Engineer: A tryptophan on a strand near the N-terminus marks the site on our target, ribosomal RNA small subunit methyltransferase E from Flavobacteriales.

The target sequence: MHHFWGLRQGSNLILSEEEARHARSVLRINDGDPVRVLDGLGSAWDGPIRFVGKREAVVADAVELPNYGTVSGHLHLYLAPTKNADRTEWLLEKAVEMGIHAVTLLECARSERKHLKHDRLVRVMQAACKQSQKGLLPVLNGPIPFNQAVAQCTESRKAIAALVEGSKSSFLPSELRTSPDHSWAVFIGPEGDFTPAEVDEAQRAGFDLVHLGPHRLRTETAGLYAVAAFAQRSENV

The starting nanobody: DVQLVESGGGLVQPGGSLRLSCAASESFFYTIPMAWYRQGPGEQRELVAVIMFLGITIYADSVKGRFTISRDNAKNMVYLLMSNLRPEDTAVYYCNRYRGGPWGQGTQVTVSS

Backbone model:
Amino acid sequence: MHHFWGLRQGSNLILSEEEARHARSVLRINDGDPVRVLDGLGSAWDGPIRFVGKREAVVADAVELPNYGTVSGHLHLYLAPTKNADRTEWLLEKAVEMGIHAVTLLECARSERKHLKHDRLVRVMQAACKQSQKGLLPVLNGPIPFNQAVAQCTESRKAIAALVEGSKSSFLPSELRTSPDHSWAVFIGPEGDFTPAEVDEAQRAGFDLVHLGPHRLRTETAGLYAVAAFAQRSENV
Amino acid sequence: DVQLVESGGGLVQPGGSLRLSCAASESFFYTIPMAWYRQGPGEQRELVAVIMFLGITIYADSVKGRFTISRDNAKNMVYLLMSNLRPEDTAVYYCNRYRGGPWGQGTQVTVSS
């Protein structure tokens, strides 16, 4: 089954000229062939493709596959971009594969200030959605300052992962593995970690100071660990 | 909430061109589909163009080949380049999230000889 991006208009899915050309000319898909269209909003849609003229395609009377490729609940990853952009791109790709819902990029006290290549990050996530068959293109925000991110965070569980001394709980303690569908936020810091002042600010705003197991992890590894742990939570059945 | 401010409208002769701009506040979502709509005198608001993600754009039949939607996520901007304008393109043009609201004031485009 070939997957395409499309815009929903009523019961129809409209493919862009680029997607229509790819279907017709590269994949050699015929008029009336079954295809699956990703709407980027959480669903896939099955139906017959109809080519309209030379440059357009429509999938009419499509059948919705809701929550296509997503995990139960909602995870929002707040991430200080790595110094080497390849590591941030790797993490976003893998997070999409595991069903992440949203990403916000952070500006932290110890983070590197770099020109962000937002279009590149969107392309990485878009390709990952198509390759891993996800109906949701996760929200990508920022970069925003750490204090603004803390103030704006409204998820029901708010976690900050840091090596700072203090009382820490597990990111995924056993009592939370059976929680109903709740929204979680996890803050993952830069290579130099969050400062004690940043951790204090988050804790005053109701964040839990958490650990991601007994090992020291690189930023991208810590991020992936948190996403994987959240995704695994829903497999308790 | 993101506030959206449209600009770039004006009076233009048939066959002319205009470039509309949509400025978002500092809290703009980069992967969210954005759209231009328009409302002519006594008409309902209609969809003109959508940009879903980089490289994925969809247009109303009435504007295909004449209008181009684009976005600059680093600047929190969405654009509508309008060429070969016709009197029937006269409308107030609005920028919003695709299927979003609330609406801004829009920008007036008037095409007349």

Analyst: Every structure and outcome here is computed, not measured. Numbering runs sequentially along each chain, with no antibody scheme.

Engineer: Take F53E, in the binder's CDR2. The starting design has no reliable placement, so F53 has no assignable contacts. Can this candidate out-bind it in the predictions?

Analyst: No, it falls short. Its placement is uncertain too, so contacts offer no explanation.

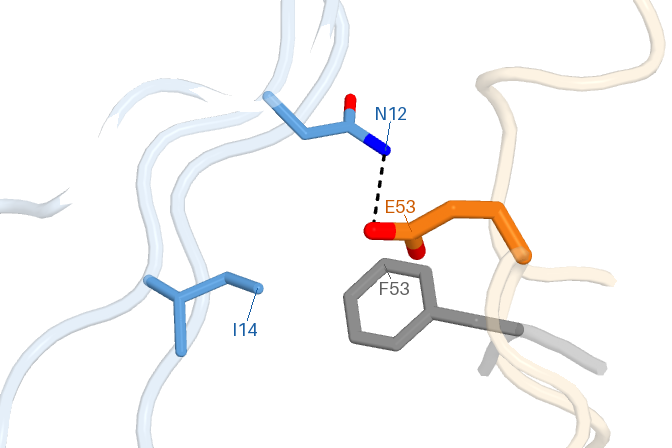
F53E near target N12 and I14, with the old side chain gray, the new one orange and target residues blue. Dashes in these pictures mark polar contacts in a single prediction; a bond that most other predictions lack is treated as absent in the text.

Engineer: Could you check whether F53R, the opposite charge, gives the target a stronger predicted partner?

Analyst: No, a weaker one, again without a dependable pose. Neither charge appears to substitute for the aromatic ring.

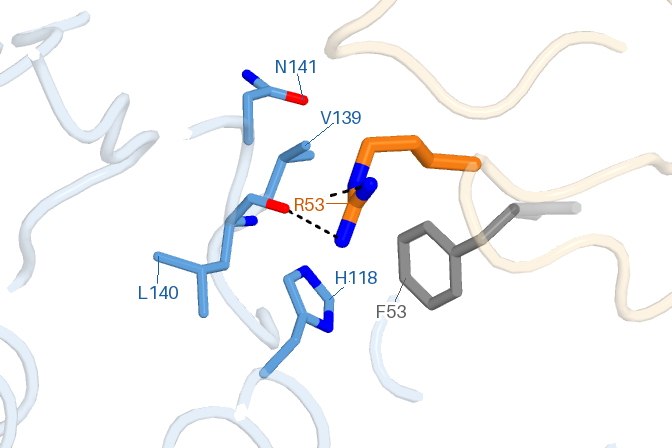
F53R with target H118, V139, L140 and N141.

Engineer: Is predicted binding worse or better with F53T and G55R, both in that unplaced loop?

Analyst: Worse. The pose stays unresolved, and the two effects cannot be separated.

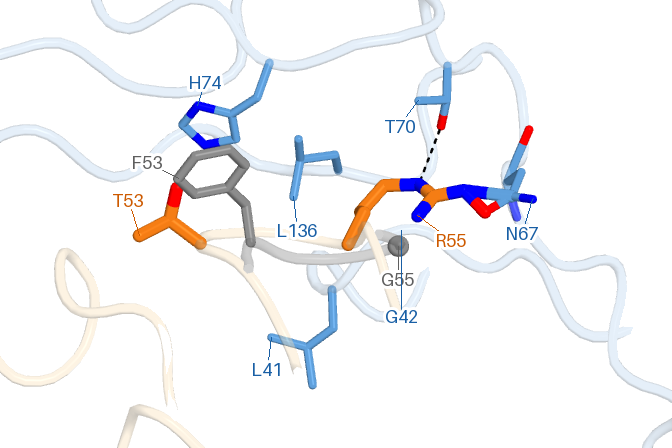
F53T and G55R with target residues including L41, N67 and L136.

Engineer: Can M52Q with F53T, two polar replacements in CDR2, beat the starting design?

Analyst: No, it is predicted to fall short. Losing hydrophobic surface may matter, but there is no trustworthy pose to show it.

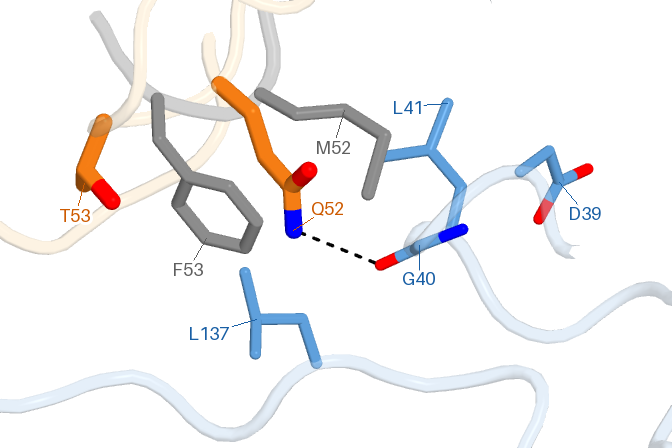
M52Q and F53T with target D39, G40, L41 and L137.

Engineer: Do S27N in CDR1 and I56N in CDR2, where contacts are likewise unknown, make a stronger modelled partner?

Analyst: No, a weaker one. The placement remains doubtful, and either asparagine could be responsible.

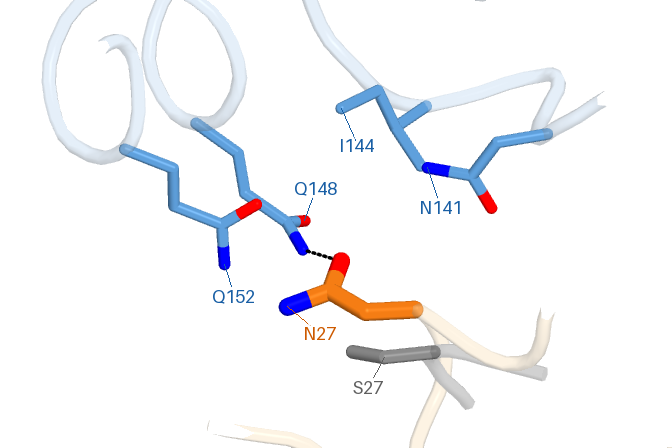
S27N with target N141, I144, Q148 and Q152.

Engineer: Is expected binding worse or better with L54K, which puts a charge in CDR2?

Analyst: Worse, and no credible interface emerges to say why.

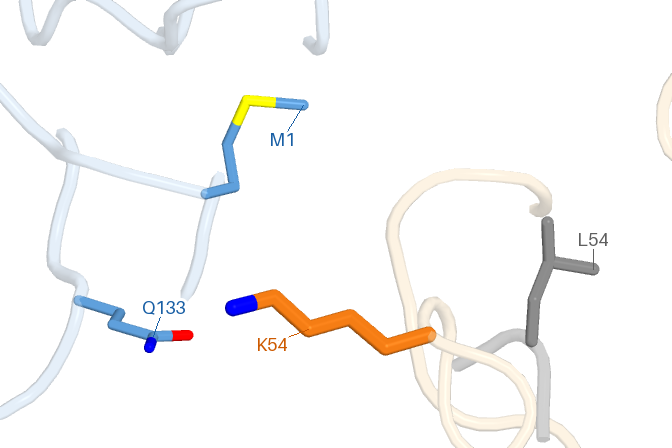
L54K with target M1 and Q133.

Engineer: Can F29L with Y30F, which trims a ring and a hydroxyl from the unplaced CDR1, out-bind the starting design?

Analyst: No, it falls short in the prediction, still with no settled pose. The starting sequence remains the working design.

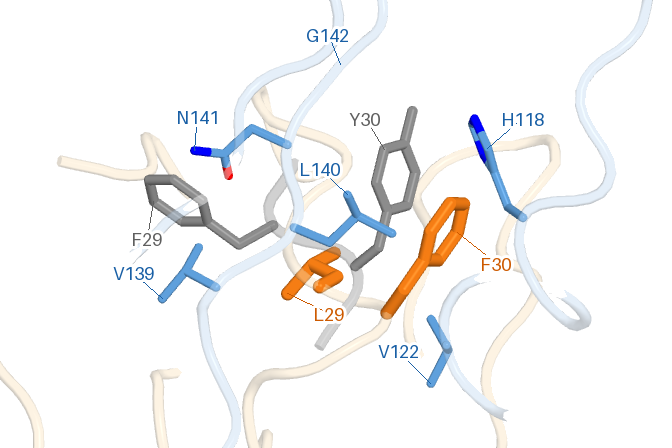
F29L and Y30F with target residues including H118, V122 and L140.

Engineer: Do M52N and G55A, back in CDR2, give a stronger predicted partner?

Analyst: Yes, a stronger one, now with a credible pose, and both replacements enter the working design. Binder N52 only grazes target G6 and L7, while A55 makes no consistent contact. Such sparse contacts explain little. Alanine is less flexible than glycine, so the pair may help by shaping the loop, though neither can be credited alone.

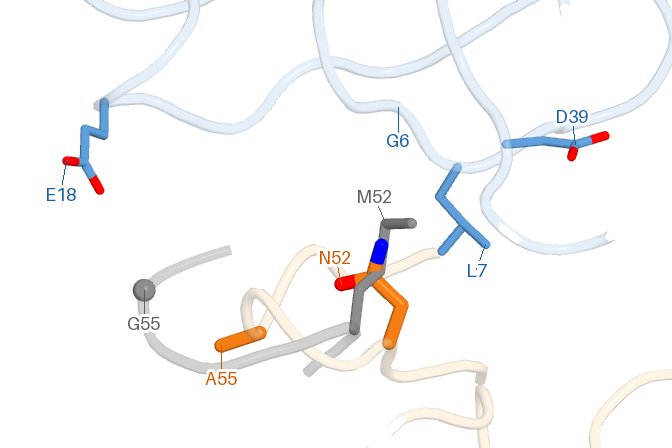
M52N and G55A with target G6, L7, E18 and D39.

Engineer: Binder Y30 now rests against target H118, and binder I58 against target L7, Q9 and I14. Is modelled binding worse or better with Y30M and I58Q?

Analyst: Much worse, and the pose becomes unreliable again. The candidate removes a ring from one contact and puts a polar amide at another, largely hydrophobic one. Either change, or both, could explain the loss.

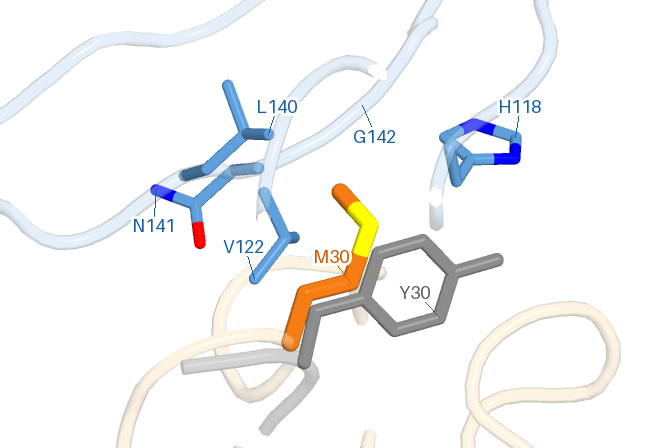
Y30M with target residues including H118, V122 and L140.

Engineer: Can Y30I alone, changing that contact with target H118, out-bind the working design?

Analyst: No, it is predicted to fall short. I30 touches target H118 and V122, but binder S27 loses its hydrogen bond to the backbone of target G142. Tyrosine may position CDR1 better than a shorter, branched side chain does, so Y30 stays.

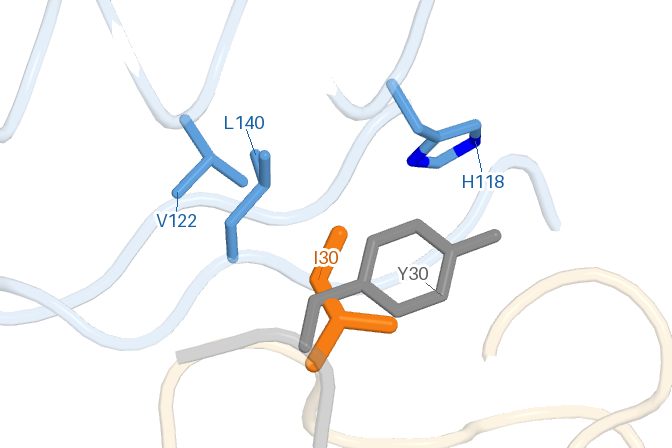
Y30I with target H118, V122 and L140.

Engineer: Binder F29 has no consistent target contact, while I58 meets target L7, Q9 and I14. Do F29L and I58V give a stronger computed partner?

Analyst: Yes, a stronger partner, and both are kept. L29 also makes no lasting contact, and V58 retains L7 and Q9 but leaves I14. Binder S27 now bonds to target G142 backbone to backbone, replacing its earlier hydrogen bond. Binder Y98, in CDR3, gives up target L7 and a hydrogen bond to the R8 backbone, and settles against L41. That suggests a reseating of the interface, which cannot be assigned to either replacement.

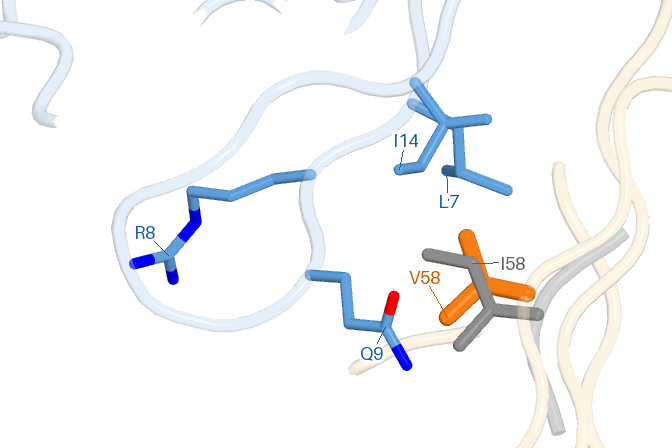
I58V with target L7, R8, Q9 and I14.

Engineer: In this working design, binder F53 nestles against the target's tryptophan, W5, along with Q126 and L137. Is predicted binding worse or better with F53Y?

Analyst: Much worse. Y53 lies against target D119 and V122 instead, hydrogen bonding to D119. Binder S27 loses its backbone bond to G142, and binder Y30 loses contact with V122. The hydroxyl probably fits poorly in the mostly nonpolar spot by W5, moving the ring and disturbing CDR1. A new hydrogen bond need not repay lost packing, and F53 stays.

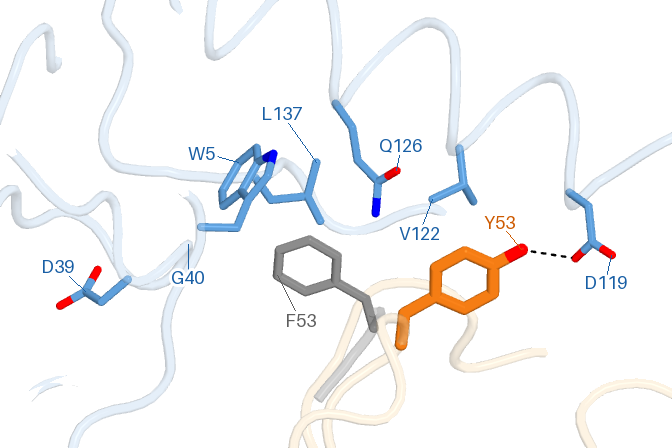
F53Y with target residues including W5, D119, V122, Q126 and L137.

Engineer: Binder I56 touches target G6, L7, I14, L15 and S16. Can the I56V candidate out-bind the working design?

Analyst: Yes, the prediction says it can, and V56 is carried forward. It keeps L7, I14 and S16 while releasing G6 and L15. The lost contacts do not explain a gain, but valine may fit more easily against these strands while staying hydrophobic and branched.

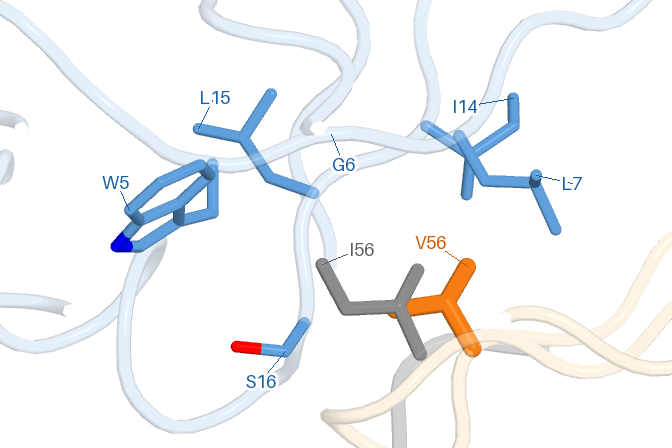
I56V with target residues including L7, I14, L15 and S16.

Engineer: Binder E26, in CDR1, hydrogen bonds to target N141, Q148 and Q152 and leans on I144. Does E26R give a stronger predicted partner?

Analyst: No, a weaker one. R26 keeps only the bond to Q152, and binder F28 loses contact with target N141. A carboxylate can accept hydrogen bonds from several amides at once, and the longer, donating arginine apparently cannot reproduce that arrangement.

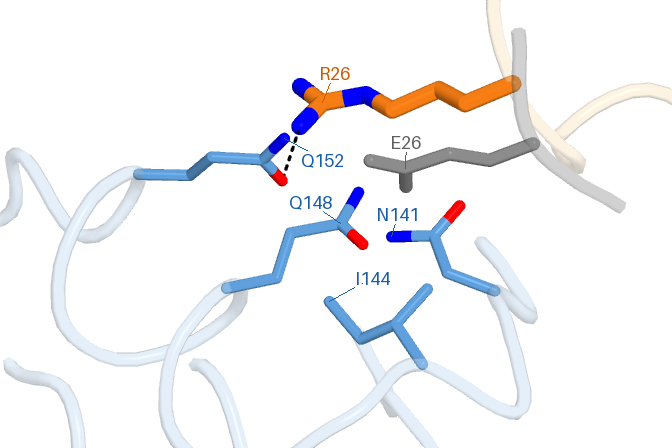
E26R with target N141, I144, Q148 and Q152.

Engineer: Which design comes out best overall?

Analyst: The one carrying F29L, M52N, G55A, I56V and I58V. Its modelled interface is confident, and its predicted binding is far better than the starting design's.

Its sequence: DVQLVESGGGLVQPGGSLRLSCAASESFLYTIPMAWYRQGPGEQRELVAVINFLAVTVYADSVKGRFTISRDNAKNMVYLLMSNLRPEDTAVYYCNRYRGGPWGQGTQVTVSS

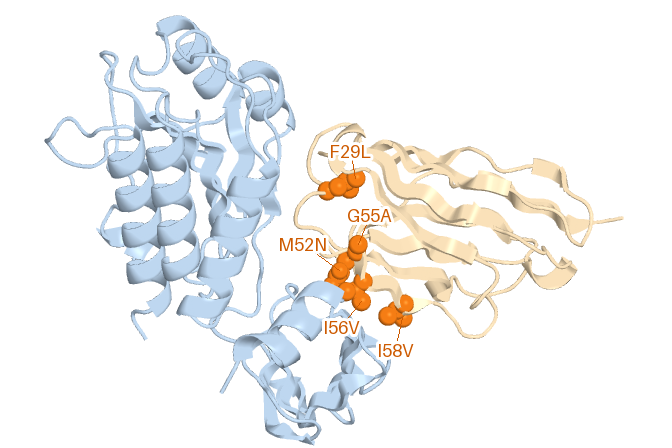
The whole final complex, with the target pale blue, the binder pale orange and side chains that differ from the start as orange spheres.

Engineer: What does this target want from a binder?

Analyst: In CDR2, the predictions favor phenylalanine at 53 against target W5, Q126 and L137, with L54 also beside W5. They favor compact hydrophobic side chains along the strands bearing target L7 and I14, namely V56 and, as part of a paired change, V58. The N52 and A55 pairing accompanies the first credible pose.

In CDR1, they favor glutamate at 26 facing target N141, Q148 and Q152, and tyrosine at 30 against H118 and V122. The model also has backbone pairing between binder S27 and target G142, and hydrogen bonds from binder T31 to the target backbone at P138 and L140. Binder P33 and Y98 cover target L41.

They disfavor arginine at 26, isoleucine at 30, and even one added hydroxyl at 53. Charges at 53 or 54 also fare worse, though that evidence comes from candidates without a reliable pose.